A nanobody against a Nocardiaceae acyl-CoA thioesterase

The surface this nanobody covers on its target, an acyl-CoA thioesterase from Nocardiaceae, takes in the end of a helix, an acidic stretch of beta strand and the C-terminus of the chain shown. All the structures here are computed, and each effect on binding is a judgement drawn from a predicted interface, with nothing measured.

Target sequence: MTLSHRPTRAGSIVTETHVPAYLALELATTAFAEALPDLTGGMFEGEDVVIAHLEASFGRELLVGDVDVDVALRKIGRTSLEIEVTIEQTDHPAGPIRFRFVLVHVVNGRSATIPSELREVLEKLVN

Starting nanobody: QVQLVESGGGLVQAGGSLRLSCAVSGRTVGSLAMGWFRQAPGKEREFVATINGDGSRTLYADSVKGRFTISRDTAKNMVFLQMNSLKIEDTALYYCAVSKRIGLLGAGKEEQYVYWGQGTQVTVSS

The two are predicted to dock like this:
Amino acid sequence: MTLSHRPTRAGSIVTETHVPAYLALELATTAFAEALPDLTGGMFEGEDVVIAHLEASFGRELLVGDVDVDVALRKIGRTSLEIEVTIEQTDHPAGPIRFRFVLVHVVNGRSATIPSELREVLEKLVN
Amino acid sequence: QVQLVESGGGLVQAGGSLRLSCAVSGRTVGSLAMGWFRQAPGKEREFVATINGDGSRTLYADSVKGRFTISRDTAKNMVFLQMNSLKIEDTALYYCAVSKRIGLLGAGKEEQYVYWGQGTQVTVSS
Repeated sequence: MTLSHRPTRAGSIVTETHVPAYLALELATTAFAEALPDLTGGMFEGEDVVIAHLEASFGRELLVGDVDVDVALRKIGRTSLEIEVTIEQTDHPAGPIRFRFVLVHVVNGRSATIPSELREVLEKLVN
Repeated sequence: QVQLVESGGGLVQAGGSLRLSCAVSGRTVGSLAMGWFRQAPGKEREFVATINGDGSRTLYADSVKGRFTISRDTAKNMVFLQMNSLKIEDTALYYCAVSKRIGLLGAGKEEQYVYWGQGTQVTVSS
């Protein structure tokens, strides 16, 4: 995957060589959304969850360029999944950037338990 | 239920080539990383190669770098191992496996893999 610039919604570009933190977050959310069907055996897609919590740290600005992205399931709660997205830049002096997402299963706008069939699949994938 | 079936093993002379295939059935694993491991008689199973979900990144054990190439066909749910310049030391049972991860973090460790095939034998003779 590649980190790149695009104009903001207002049409501006922040810098030519450094990527704003919000574009790294966009990449991270795209990565887990694309992975979610495969992680859940096709039982969940993006509309089945909402983000209830997000942690990230940005020790320095990210650079435009190629990145290695990893998505891993870390924890399964009663109604929630904890997913970690790791973004690394090749030959970059800083270590990886990690996003931790807590996703809550929602049905009709309310949190709902993780179905037992899905829980069985997910337990095999926890890192 | 996920099943992995390896094929393409056999007997080959040192210096020769083989191409292993692994077909995955049961469910889509298209964005999960996939890899190859091998086990020689009397030894522990060891990492050979892995490829990430979209095929853009690969990782190889030092002993096979430059000789082996991993690739995948996501549409057909298959992964391949092209083995060139085979050595007697490459004789082993070769397993394909599906990772718990999209990417290659921890890819050399068996515990990173959730589904395993039964293996295909590669025998390299002098």

Numbering is sequential along each chain, without an antibody scheme. At the outset, the binder's CDR1 loop meets target Asp38, and Arg57 in CDR2 pairs with target Asp68. CDR3 lies along target Asp70 to Ala72 and reaches Lys124, Leu125 and Asn127. Every substitution is in the binder, and each mutant is made from and compared with the working design, the best so far.

1. Predicted affinity for p.Leu105Arg/p.Val114Ala goes up sharply. In CDR3, Leu105 only rests against target Asp70. Arginine keeps that contact, adds a backbone hydrogen bond there, and reaches target Thr86 and Glu88, forming a salt bridge with the latter despite the nearby positive charge of target Arg98. Ala114 keeps target Lys124 but gives up Leu125. A cation plausibly suits this acidic patch, though the two effects cannot be separated. This becomes the working design.

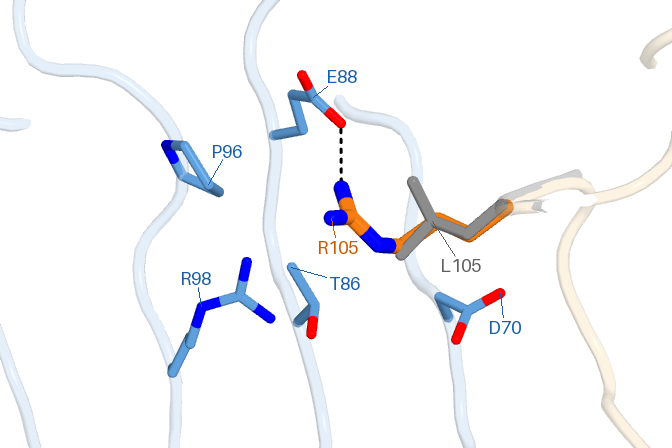
The p.Leu105Arg site near target Asp70, Thr86, Glu88 and Arg98, with the old side chain gray, the new one orange and target residues blue. The close-ups each come from a single predicted structure, whose polar contacts are dashed; the description keeps to bonds found in a majority of the models.

2. With p.Ile102Val, the modelled hold on the target is tighter. This CDR3 residue pairs backbone to backbone with target Val71. Valine preserves that bond and the packing on Val71, but drops the contact with target Ala35. In CDR1, Gly30 now bonds to target Asp38 and Leu32 settles against Asp38 and Leu39, while in CDR3 Arg105 loses Thr86 and Glu88. The shorter side chain may let CDR1 seat more closely. Val102 is carried forward.

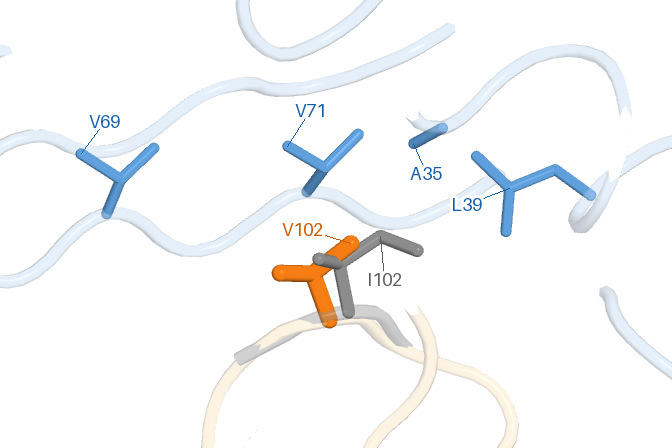
The p.Ile102Val substitution with target Ala35, Leu39, Val69 and Val71.

3. The p.Asp54Ser/p.Gly103Ser mutant is predicted to compromise affinity severely. Asp54 in CDR2 only grazes target Met1, and serine makes no lasting contact. Ser103 adds packing and a hydrogen bond to target Asp70, but binder Val102 loses its backbone pairing with Val71 and Arg57 packs less on Asp68. A side chain at 103 may push the loop out of register. Neither substitution is kept.

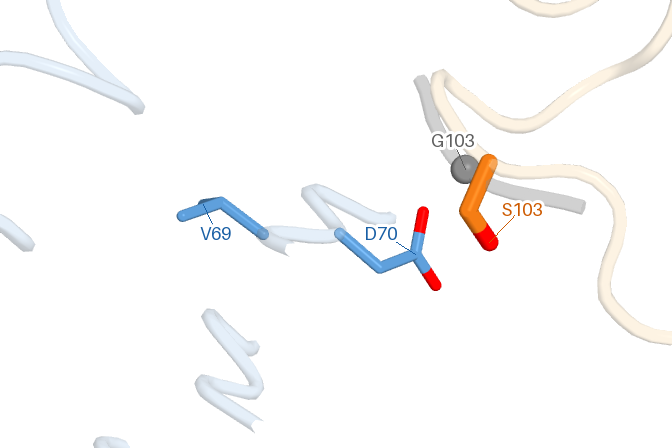
The p.Gly103Ser substitution beside target Val69 and Asp70.

4. Set against the working design, p.Val29Ile is predicted to bind about equally well. Either side chain at this CDR1 position just brushes target Asp38, so the extra carbon has little to work with. Val29 stays.

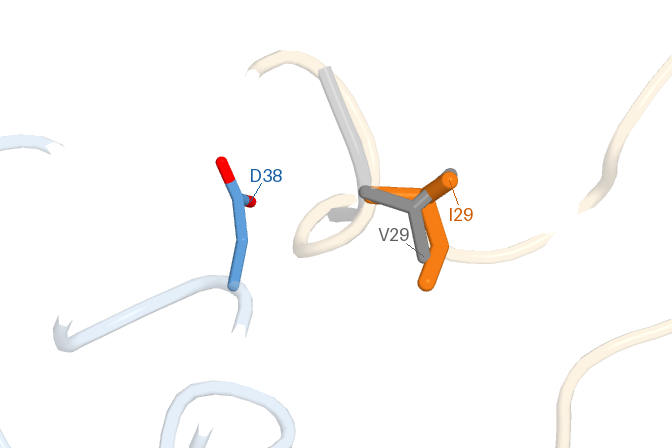
The p.Val29Ile substitution and target Asp38.

5. When p.Ser31Arg/p.Arg105Gln is applied, predicted binding remains much the same. Arg31 trades the serine's side-chain hydrogen bond to target Asp38 for packing along Glu34, Ala35 and Asp38, keeping the backbone bond. Gln105 gives up a salt bridge, by now with target Glu84, but also escapes the like charge of target Arg98. Gains and losses may cancel, and the working design is unchanged.

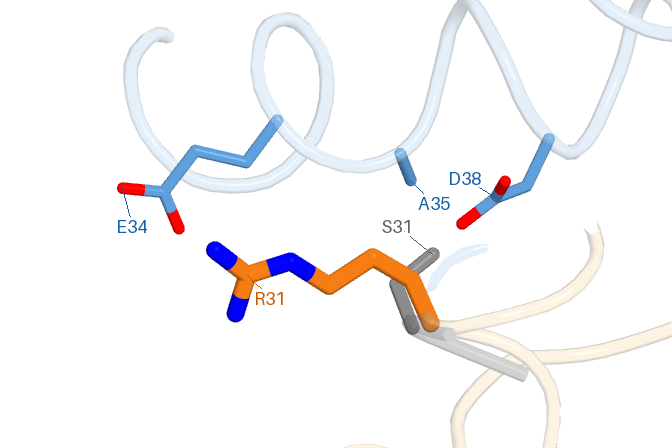
The p.Ser31Arg substitution with target Glu34, Ala35 and Asp38.

6. For p.Leu32Met/p.Tyr115Trp, the computed strength of binding holds roughly steady. Methionine covers target Asp38 and Leu39 as leucine does. In CDR3, tryptophan lies against target Lys124 and Leu125, which tyrosine only skims, yet the added contact brings no clear benefit. The pair is set aside.

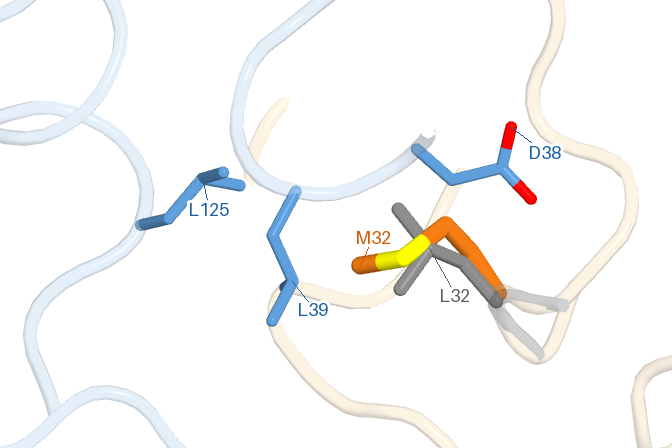
The p.Leu32Met substitution with target Asp38, Leu39 and Leu125.

7. Predicted affinity for p.Gly103Arg/p.Tyr115Phe goes down steeply. Arg103 forms salt bridges with target Asp68 and Glu88, and Phe115 packs on target Leu125. However, binder Val102 again loses its backbone bond to Val71, Arg57 its packing on Asp68, and Leu32 its contact with Leu39. The echo of mutant 3 suggests that even a well-matched charge cannot pay for filling the space at Gly103. The mutant is dropped.

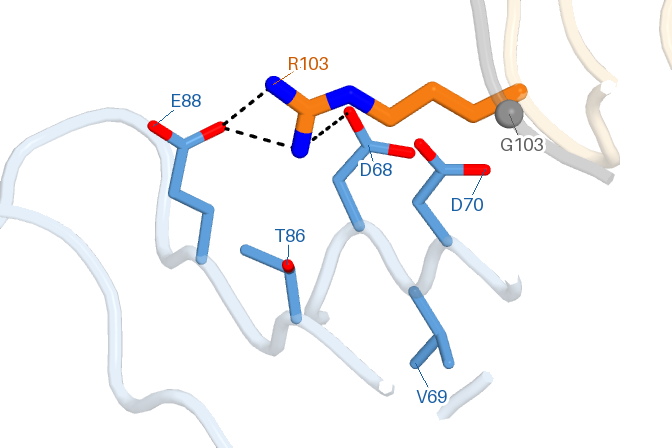
The p.Gly103Arg substitution among target Asp68, Asp70, Thr86 and Glu88.

8. With p.Asp54Ser/p.Tyr115Ile, the predicted grip is tighter. The old residues are marginal, Asp54 near target Met1 and Tyr115 near Val121, Lys124 and Leu125, and neither replacement touches the target consistently. Binder Lys100 swaps packing on target Asn127 for a backbone hydrogen bond, and Val102 gains contact with Asp70. The benefit seems indirect, and the contacts do not show which substitution supplies it. Both enter the working design, and the success of Ser54 here points further to Ser103 as the trouble in mutant 3.

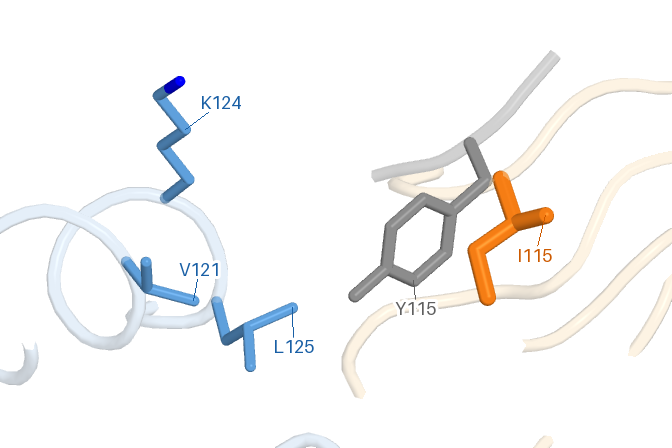
The p.Tyr115Ile substitution near target Val121, Lys124 and Leu125.

9. The p.Val29Ile/p.Val102Gln mutant is expected to weaken affinity greatly. No reliable bound arrangement emerges, so there are no new contacts to read. Ile29 made little difference in mutant 4, which casts suspicion on Gln102, a longer, polar residue where valine fits against target Asp70 and Val71. Neither is retained.

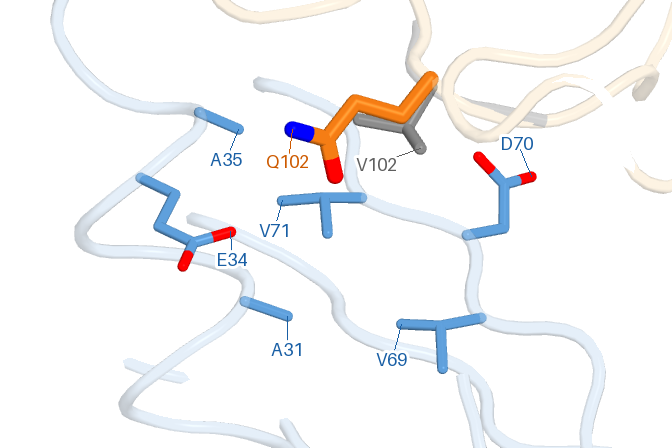
The p.Val102Gln substitution laid onto the earlier design's pose, near target Ala35, Val69, Asp70 and Val71.

10. Compared with the working design, p.Arg27Trp/p.Ser56Asn is predicted to bind worse. In CDR1, Arg27 both packs on target Gly41 and hydrogen-bonds to its backbone, whereas tryptophan only packs. In CDR2, Asn56 loses the serine's faint contact with target Asp68. Binder Arg105 also comes near the like charge of target Arg74. The missing hydrogen bond is a plausible but unproven cause, and the working design stands.

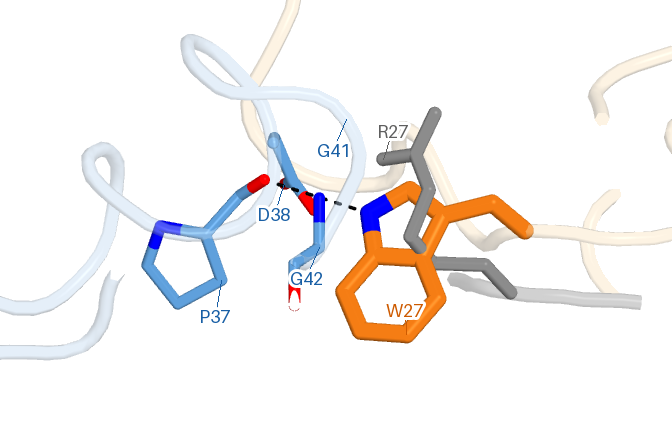
The p.Arg27Trp substitution with target Pro37, Asp38, Gly41 and Gly42.

11. When p.Leu32Val/p.Lys100Val is applied, modelled binding weakens drastically, and the nanobody cannot be placed with confidence. In the working design, Leu32 covers target Asp38 and Leu39, while Lys100 lies on target Leu125 and bonds through its backbone to Asn127. Short, branched valines may fall short of both surfaces, although either substitution could be responsible. Both are discarded.

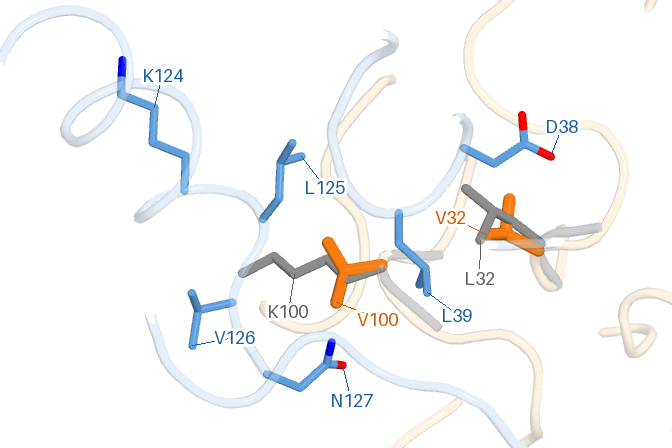
The p.Leu32Val/p.Lys100Val pair laid onto the earlier design's pose, with target Asp38, Leu39, Leu125 and Asn127.

12. For p.Arg27Ala/p.Leu32Phe, predicted binding strength shrinks markedly, with no dependable model of the complex. Alanine cannot offer the arginine's side-chain reach to target Gly41. A rigid phenyl ring may also crowd target Asp38 and Leu39, where leucine and flexible methionine both fit. The blame cannot be divided, and Arg27 and Leu32 remain.

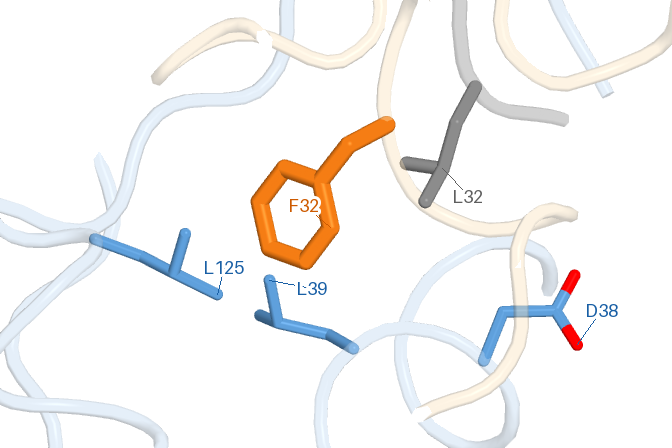
The p.Leu32Phe substitution near target Asp38, Leu39 and Leu125.

13. Predicted affinity for p.Thr28Ser/p.Ser31Thr goes up. In CDR1, Ser28 gives up the threonine's hydrogen bond to target Asp38 and is left scarcely in contact. Thr31 does what serine did, packing on target Ala35 and bonding to Asp38 through both backbone and side chain. Its methyl group might steady the loop, but the contacts do not explain the gain. The pair joins the working design.

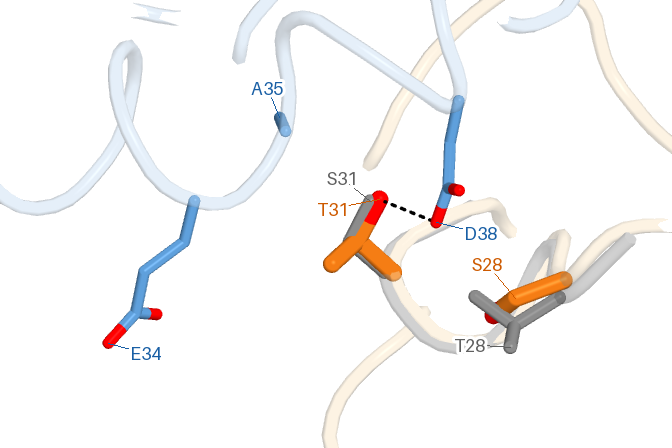
The p.Thr28Ser/p.Ser31Thr pair with target Glu34, Ala35 and Asp38.

14. With p.Ser28Thr/p.Val102Phe, the computed hold is far looser, and the binding mode becomes uncertain. Thr28 merely restores a residue that earlier working designs carried beside target Asp38. Phe102 is the likelier cause, since its ring may not fit where valine lets the backbone pair with target Val71. The mutant is not taken forward.

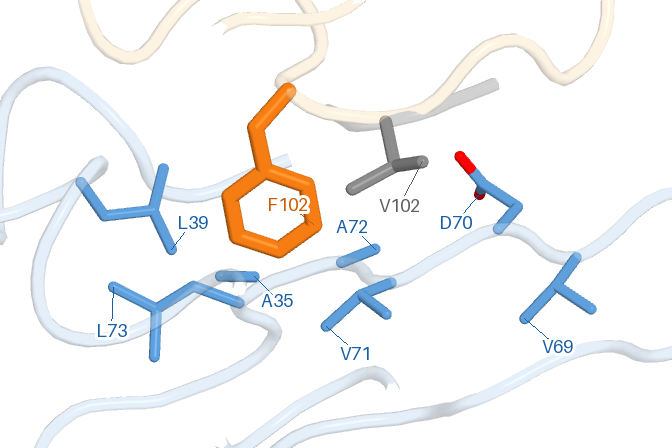
The p.Val102Phe substitution among target Ala35, Leu39, Val69 and Val71.

15. The p.Arg57His/p.Arg101Leu mutant is predicted to cost a great deal of affinity, and it yields no trustworthy complex. Arg57 has a salt bridge to target Asp68 and a hydrogen bond to Thr90. Arg101, in CDR3, pairs with target Asp70 and rests on Ala72. Shorter, largely neutral histidine and nonpolar leucine would forfeit both salt bridges, which probably outweighs any relief from the repulsion between binder Arg101 and target Arg74. Both arginines stay.

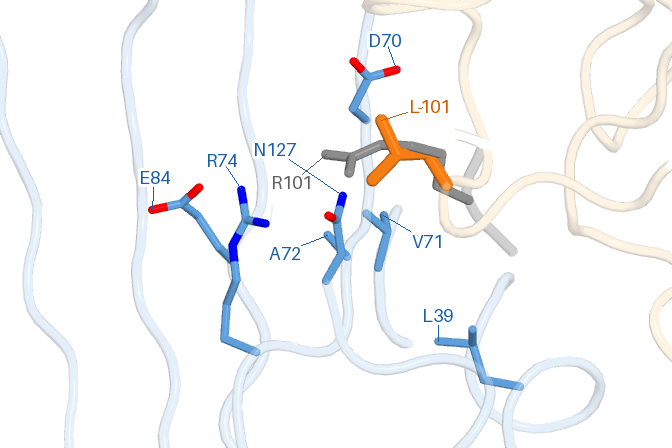
The p.Arg101Leu substitution near target Asp70, Ala72, Arg74 and Asn127.

16. Against the working design, p.Lys100Glu is predicted to bind far worse. This lone CDR3 substitution leaves no credible placement on the target. Lysine's long aliphatic stem lies on target Leu125, with its backbone bonded to Asn127. Glutamate shortens that stem and brings negative charge to a largely acidic surface, and either may hurt. Lost reach would also fit the valine in mutant 11. Lys100 is kept.

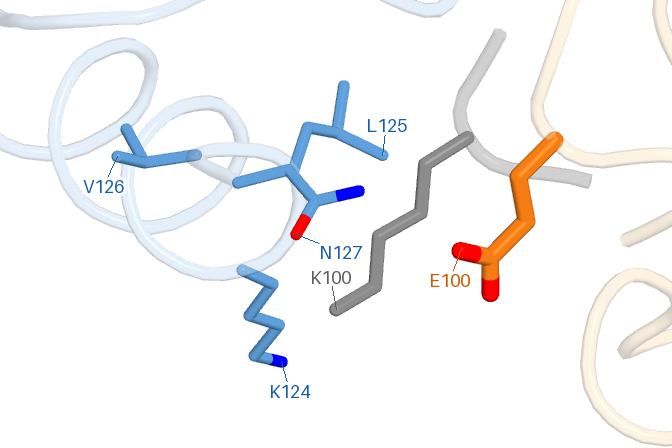
The p.Lys100Glu substitution with target Lys124, Leu125, Val126 and Asn127.

17. When p.Val102Phe/p.Gly103Ser is applied, expected binding weakens greatly, and no convincing complex forms. Val102 and Gly103 hold the binder's backbone against target Val71 and Asp70. Enlarging them probably obstructs that close approach, as mutants 3 and 14 suggest, though neither substitution is tested alone. The working design stays as it is.

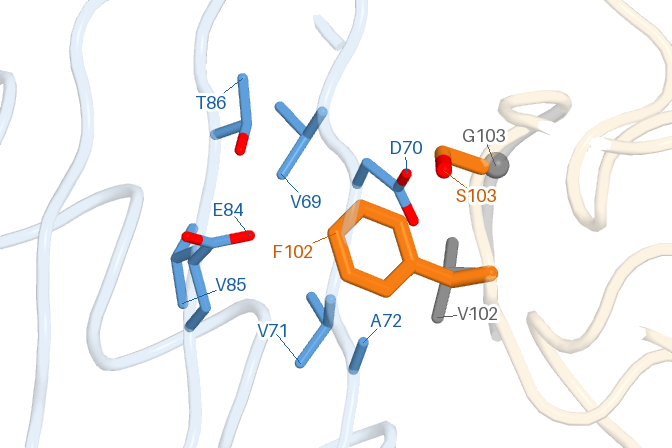
The p.Val102Phe/p.Gly103Ser pair laid onto the earlier design's pose, along target Val69, Asp70, Val71 and Ala72.

The best design overall is mutant 13, which carries p.Thr28Ser/p.Ser31Thr/p.Asp54Ser/p.Ile102Val/p.Leu105Arg/p.Val114Ala/p.Tyr115Ile relative to the start. It is predicted to bind far better than the starting nanobody, with a confidently modelled interface.

Final nanobody: QVQLVESGGGLVQAGGSLRLSCAVSGRSVGTLAMGWFRQAPGKEREFVATINGSGSRTLYADSVKGRFTISRDTAKNMVFLQMNSLKIEDTALYYCAVSKRVGLRGAGKEEQYAIWGQGTQVTVSS

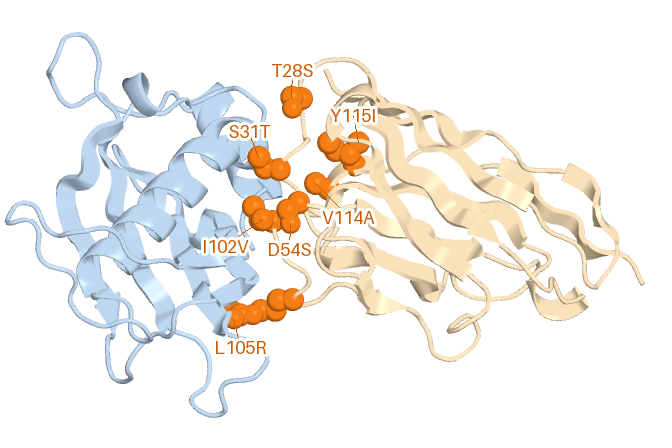
The whole final complex, with the target pale blue, the binder pale orange and the side chains that differ from the start as orange spheres.

For this target, the predictions favor a binder whose CDR3 backbone lies close against target Asp70 and Val71, with a small hydrophobic valine at binder position 102 and glycine at 103. Around that core they favor long, positive side chains: Arg57 for target Asp68, Arg101 for Asp70, and Lys100 across Leu125 by the chain end. The case for the two arginines rests on their joint replacement. Arg105 arrives with a large predicted gain but keeps no steady salt bridge, so the need for it is less certain.

On the helix side, the predictions favor threonine at binder position 31 for hydrogen bonding to target Asp38, paired with Ser28. They also favor leucine or methionine at 32 over target Leu39, and an arginine at 27 that reaches the Gly41 backbone. Extra bulk at binder positions 29 and 115 shows no clear benefit. The things to avoid are a large or polar residue at 102, a side chain at 103, an acid at 100, and any new contact bought at the expense of the backbone pairing with target Val71.